The target is a virion structural protein from Caudoviricetes.

Target sequence: MAAVALNTFKTIRHNLTNSTVGIYTAPIGVASIIVSAQIANISTGNTTYLATFSHFRTEGGQFDLIKDGGIPVKDALSPLTGRLVLETDDEIRVSSNENGVLQITMSVLETAKG

Starting minibinder sequence: MDEEDELFEQFEKQQNENFDEMMEEAEKKAKKKGLDEKDAMEVMDKMIDKMRKQAQKAEKEYMKELRRRAES

All structures and changes in binding described here are computational predictions, not measurements.

Once F8R/R52K is introduced, the predicted interaction with the target weakens greatly. In the starting binder, Phe8 rests against target Thr11, Ile12 and Arg13, while Arg52 hydrogen-bonds to the target backbone at Val35, Leu80, Thr81 and Gly82. The variant cannot be placed reliably, so its contacts are unknown, and neither mutation can be blamed alone.

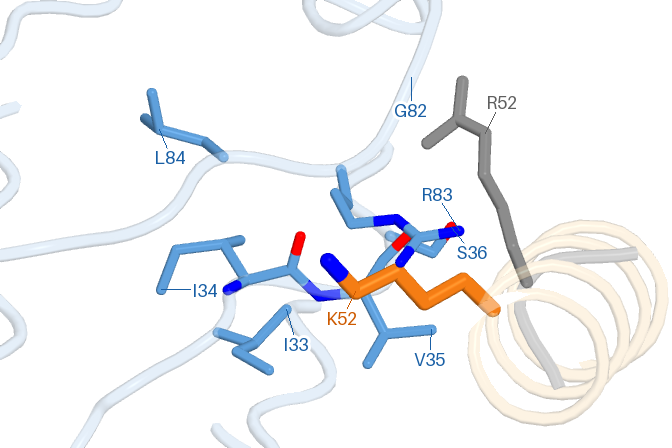
R52K, with the variant laid onto the earlier pose near target Val35, Gly82 and Arg83, showing the old side chain in gray, the new one in orange and target residues in blue. Each close-up shows one of several predicted models, with close polar atoms joined by dashes; the description keeps to bonds found in a majority of the models.

Predicted affinity is reduced by F8Y alone. The mutation adds only a hydroxyl to the binder ring lying on target Thr11, Ile12 and Arg13, but the modelled pose is too uncertain to explain the loss. The starting design is kept.

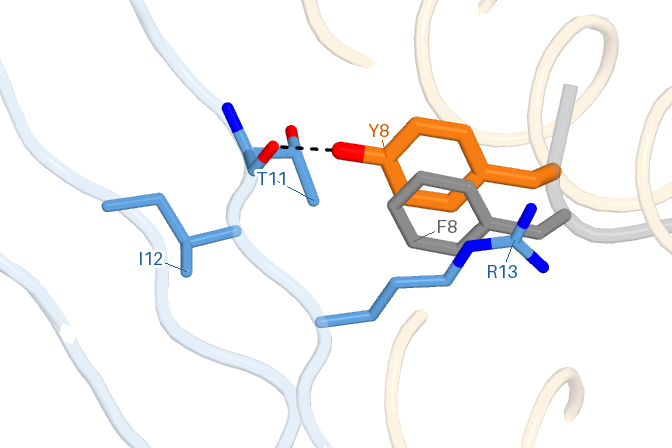
F8Y beside target Thr11, Ile12 and Arg13.

With R67I, the computed verdict is improved binding. Arg67, in the binder's second helix, hydrogen-bonds to the backbone of target Asn41 and lies against Lys74. Isoleucine gives up that bond, keeps Lys74 and adds target Ile42. Gaining a nonpolar contact while removing a positive charge beside a lysine plausibly helps. R67I is carried forward.

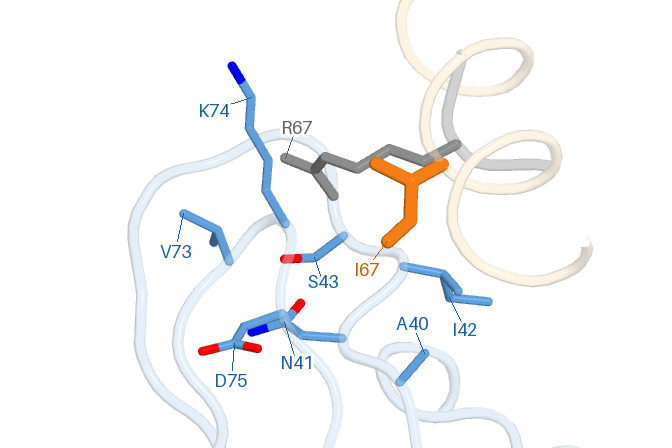
R67I near target Asn41, Ile42 and Lys74.

When A70R is added, the best design so far is outperformed in predicted binding. Binder Ala70 only grazes target Ile42 and Thr44, whereas arginine is long enough to lie against Ile42, probably using its aliphatic stem. The gain comes although binder Glu4 loses its bonds to target Arg13 and Gln103. A70R is retained.

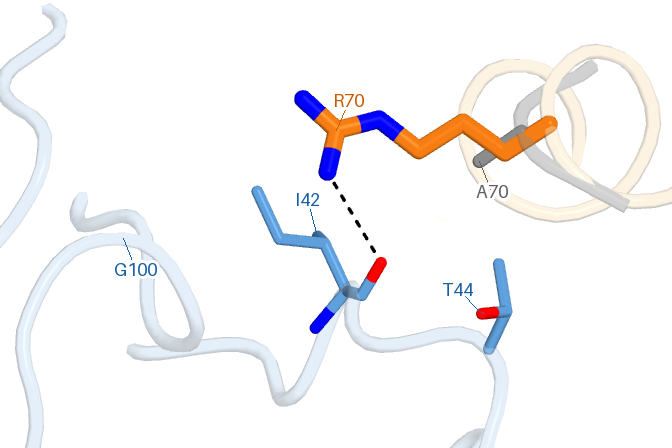
A70R near target Ile42, Thr44 and Gly100.

Engineered into the best design so far, A55G greatly loosens predicted binding. Binder Ala55 has only marginal contact with target Ser36 and Ser107, and glycine keeps just a trace of the Ser36 contact. So small a change hardly explains the result, but glycine's flexibility may destabilize the second helix in the middle of the interface.

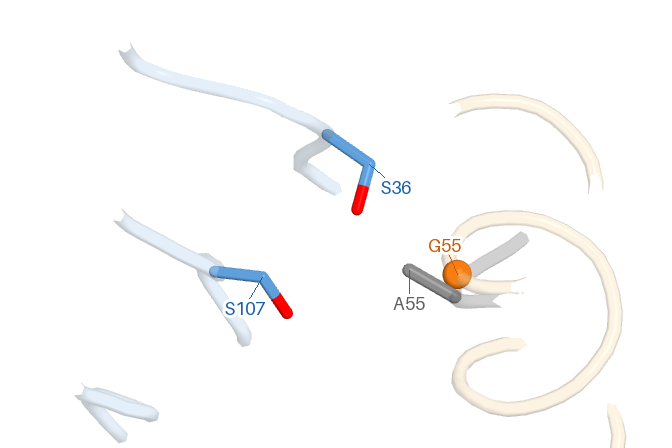
A55G opposite target Ser36 and Ser107.

Once K60Y is introduced, the modelled interaction persists essentially unaltered. Binder Lys60 scarcely reaches target Gln38, while tyrosine lies against it and gains a backbone hydrogen bond. Binder Glu59 loses its own backbone bond to Gln38, so the changes may cancel. The mutation is not kept.

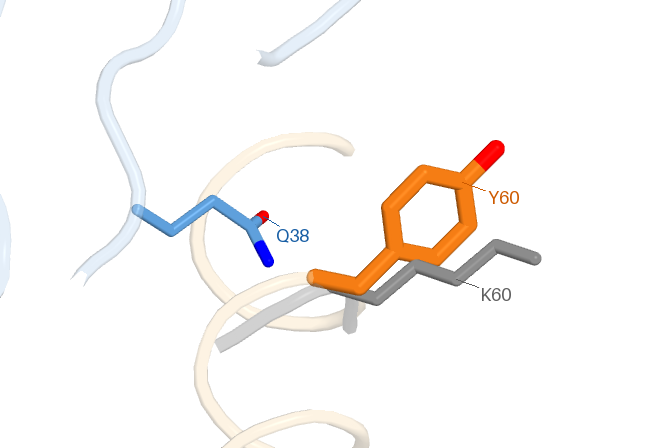
K60Y beside target Gln38.

Predicted affinity after I67Y/R70W is sharply reduced. Binder Tyr67 hydrogen-bonds to the backbone of target Asn41 and Asp75 and still meets Lys74, but abandons Ile42. Trp70 contacts Ile42, as the arginine did. Farther away, binder Glu59 loses its hydrogen bond to target Ser107. The two rings may be too bulky here, though their effects cannot be separated.

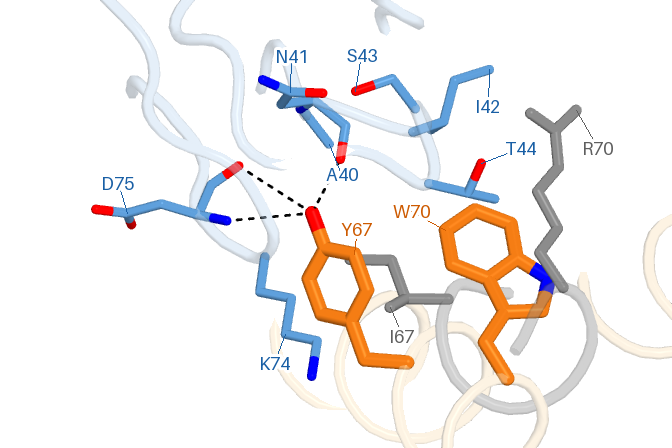
I67Y/R70W near target Asn41, Ile42, Lys74 and Asp75.

For L66W, the computed verdict is impaired binding. Both leucine and tryptophan at this binder position meet target Ile42, but in the variant binder Arg70 no longer does, and the bond from binder Glu59 to target Ser107 disappears. The indole seems to crowd a patch that smaller side chains share more easily.

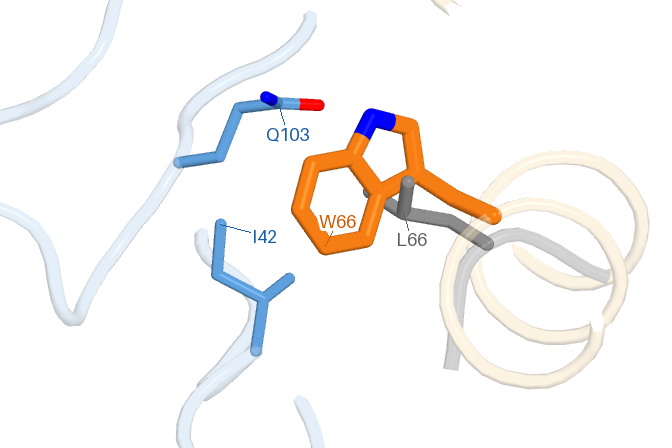
L66W near target Ile42 and Gln103.

Against M51F, the best design so far is predicted to remain much the better binder. Binder Met51 brushes target Val35 and Leu109, whereas phenylalanine settles against target Phe9. Neighboring binder Arg52 loses its hydrogen bond to the backbone of target Val35, and binder Glu59 its backbone bond to target Gln38. The rigid ring may shift the helix enough to outweigh the aromatic contact it gains.

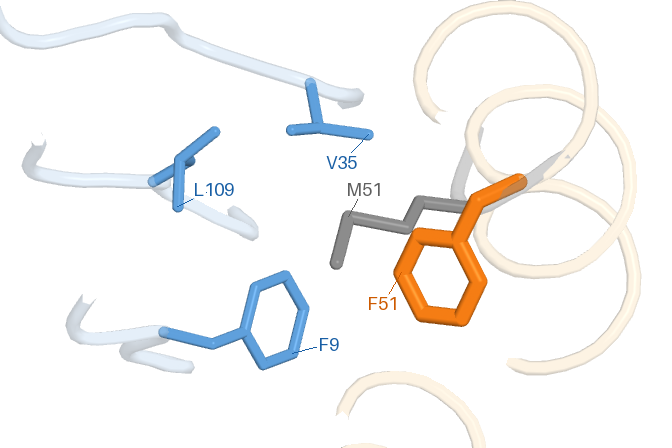
M51F among target Phe9, Val35 and Leu109.

Engineered into the best design so far, E59M/K60H tightens predicted binding. Binder Glu59 hydrogen-bonds to target Ser36, Gln38 and Ser107. Methionine trades those bonds for broad packing across the target strands, at Ser36, Ala37, Gln38, Thr105, Met106 and Ser107. Binder His60, like the lysine before it, hardly reaches Gln38. Covering this uncharged surface without burying a carboxylate is a plausible advantage, but neither mutation is tested alone. Both are carried forward.

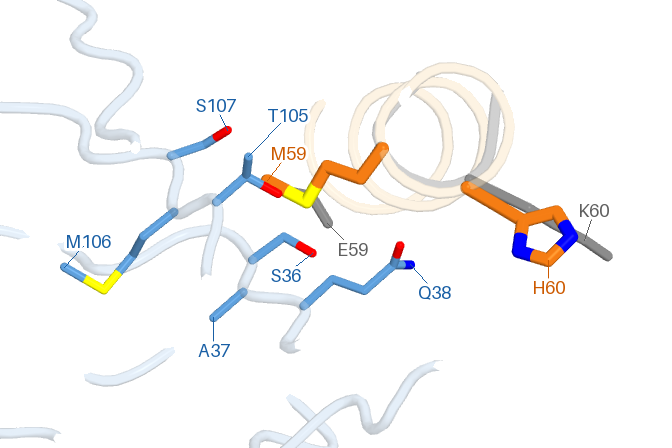
E59M/K60H facing target Ser36 to Gln38 and Thr105 to Ser107.

Once R52M is introduced, the predicted interaction weakens severely. Binder Arg52 hydrogen-bonds to the backbone of target Val35, Leu80 and Thr81. Methionine lies against target Val35 and Arg83 but cannot donate hydrogen bonds, and binder Tyr62 also loses its bond to target Gln103. This site appears to need the guanidinium group, which can satisfy several backbone carbonyls at once.

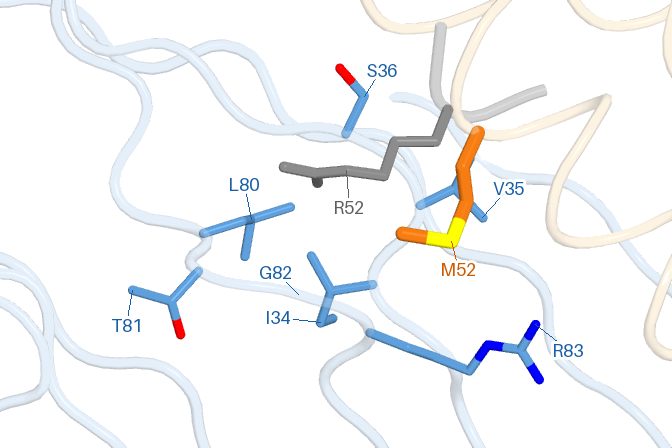
R52M near target Val35, Leu80, Thr81, Gly82 and Arg83.

Predicted affinity after E27A/A40V is about unchanged. Binder Glu27 only skims target Val4, and alanine makes no lasting contact. Binder Ala40 has no stable partner, and valine just reaches target Ala3. Both positions seem peripheral, and the pair is not kept.

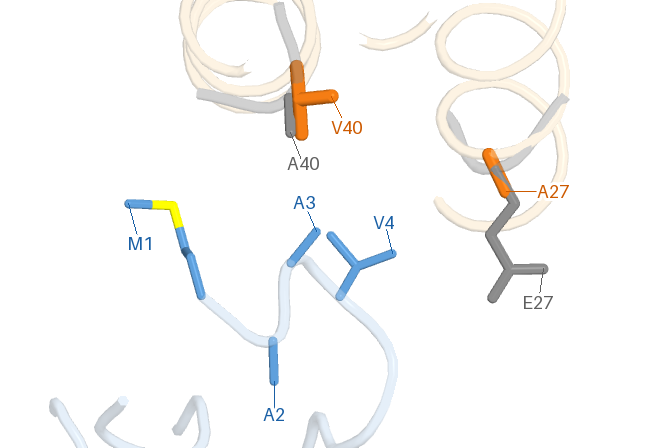
E27A/A40V near target Met1 to Val4.

When F8Y is tried again, now in the best design so far, the computed verdict is no appreciable change. Binder Tyr8 keeps the ring contact with target Arg13 and replaces packing on Thr11 and Ile12 with hydrogen bonds, apparently an even exchange. Its earlier penalty therefore seems to depend on the surrounding design, or on that variant's uncertain pose. Phe8 stays.

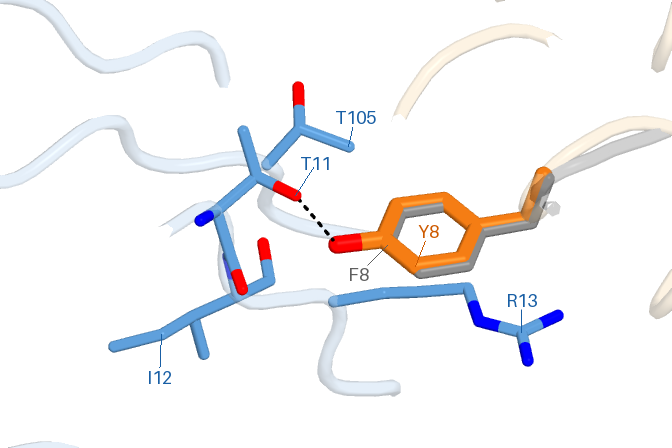
F8Y near target Thr11, Ile12, Arg13 and Thr105.

If D5Q/E12K goes ahead, the best design so far is expected to remain the better binder. The salt bridge from binder Asp5 to target Arg13 becomes a neutral hydrogen bond, while binder position 12 only grazes target Thr11 with either side chain. Both mutations make the first helix less negative, which probably suits Arg13 less well, but their contributions are not separated.

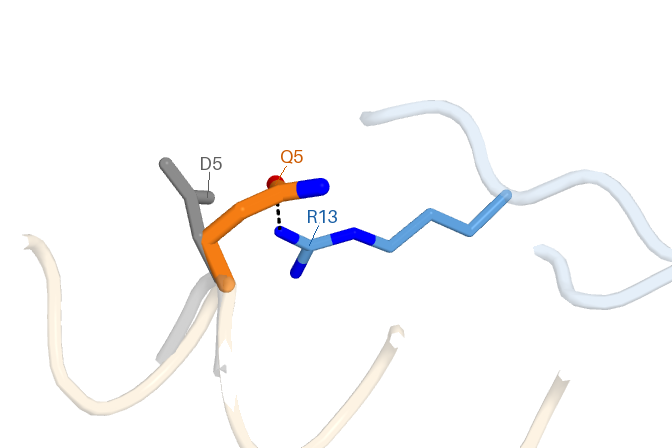
D5Q beside target Arg13.

Engineered into the best design so far, E4A/D45A greatly loosens modelled binding. Binder Asp45 forms a salt bridge and a backbone hydrogen bond with target Arg83, and alanine retains almost no contact. Binder Glu4 is by now only loosely associated with target Arg13, and Ala4 gains a backbone hydrogen bond to it. The contacts point to the lost Arg83 pairing, although D45A is not tested alone.

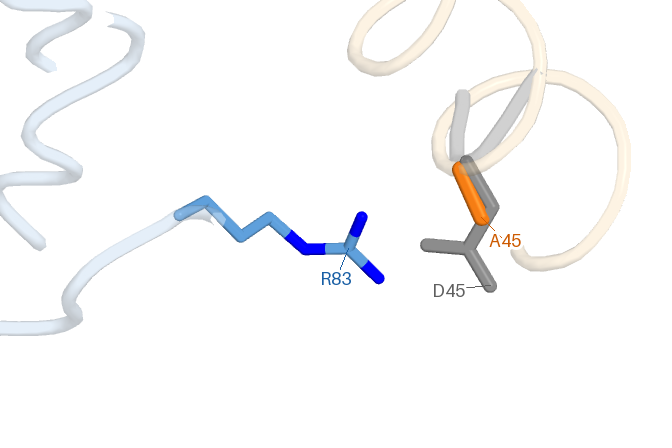
D45A beside target Arg83.

Once F8V is introduced, the predicted interaction weakens markedly. Binder Val8 still meets target Arg13 but no longer covers Thr11 and Ile12. Binder Phe11 also leaves target Thr11, and the salt bridge to Arg13 passes from binder Asp5 to Glu12. A short, β-branched side chain probably cannot replace the flat ring in seating the first helix on this strand.

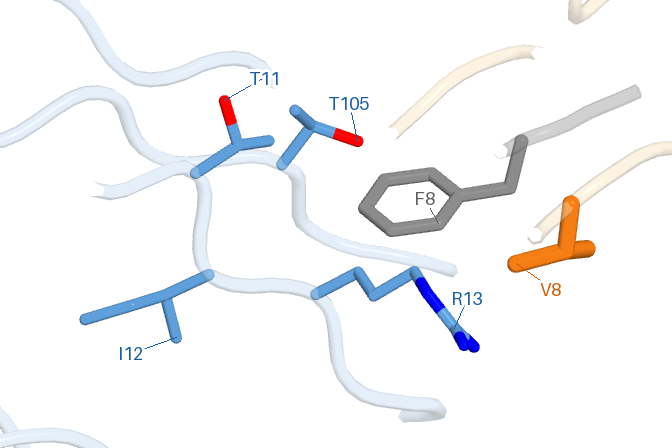
F8V near target Thr11, Ile12 and Arg13.

Predicted affinity after F11W is reduced. Tryptophan keeps the contact that binder Phe11 makes with target Thr11 and adds Thr105. However, binder Phe19 leaves target Leu109 for Ser107, and binder Arg52 no longer lies against target Thr81. The larger ring may disturb the fit elsewhere more than it improves it locally.

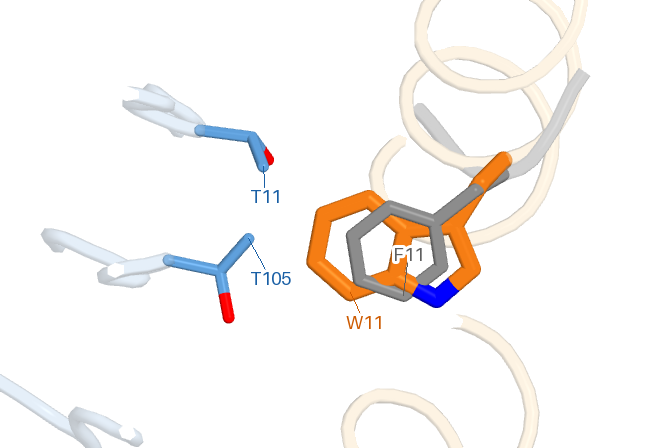
F11W near target Thr11 and Thr105.

The best design overall carries E59M/K60H/R67I/A70R. It has a confidently modelled interface and is predicted to bind far better than the starting design.

Final sequence: MDEEDELFEQFEKQQNENFDEMMEEAEKKAKKKGLDEKDAMEVMDKMIDKMRKQAQKAMHEYMKELIRRRES

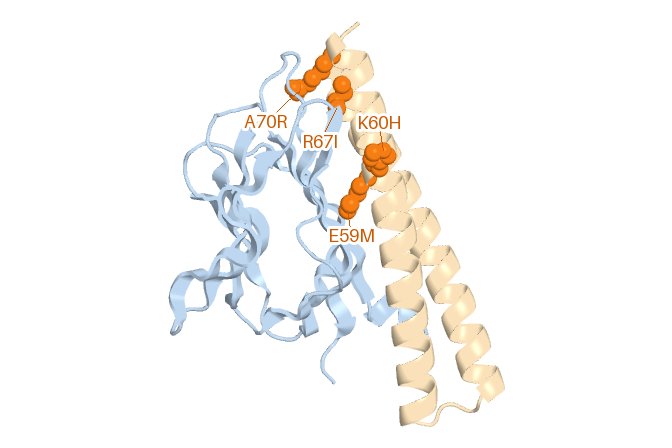
The final complex, with the target in pale blue, the binder in pale orange and the side chains that differ from the start as orange spheres.

The predictions favor a binder that combines a few polar anchors with well-fitted nonpolar packing. The clearest anchor is arginine at binder position 52, bonded to the target backbone at Val35, Leu80 and Thr81. Acidic partners for the target's arginines also appear useful, with binder Asp45 and Asp49 at Arg83 and binder Asp5 at Arg13, although that evidence comes from double mutations and Asp49 is untested.

On the first helix, the predictions favor an aromatic ring at position 8 against target Thr11 to Arg13, and phenylalanine over tryptophan at 11. Binder Phe19, never varied, covers target Asn7, Phe9 and Leu109. On the second helix, they favor methionine at 59 across the strands bearing target Ser36 and Ser107, at least alongside His60, with Leu66, Ile67 and Arg70 gathered around target Ile42. Binder positions 27, 40 and 60 seem tolerant.

The changes to avoid are removing the Arg52 guanidinium, shrinking Phe8, placing glycine at 55, and putting bulky rings at 51, at 66, or at 67 and 70 together. A new local contact is not enough for a predicted gain, and the variants that add one but fare worse also lose contacts elsewhere.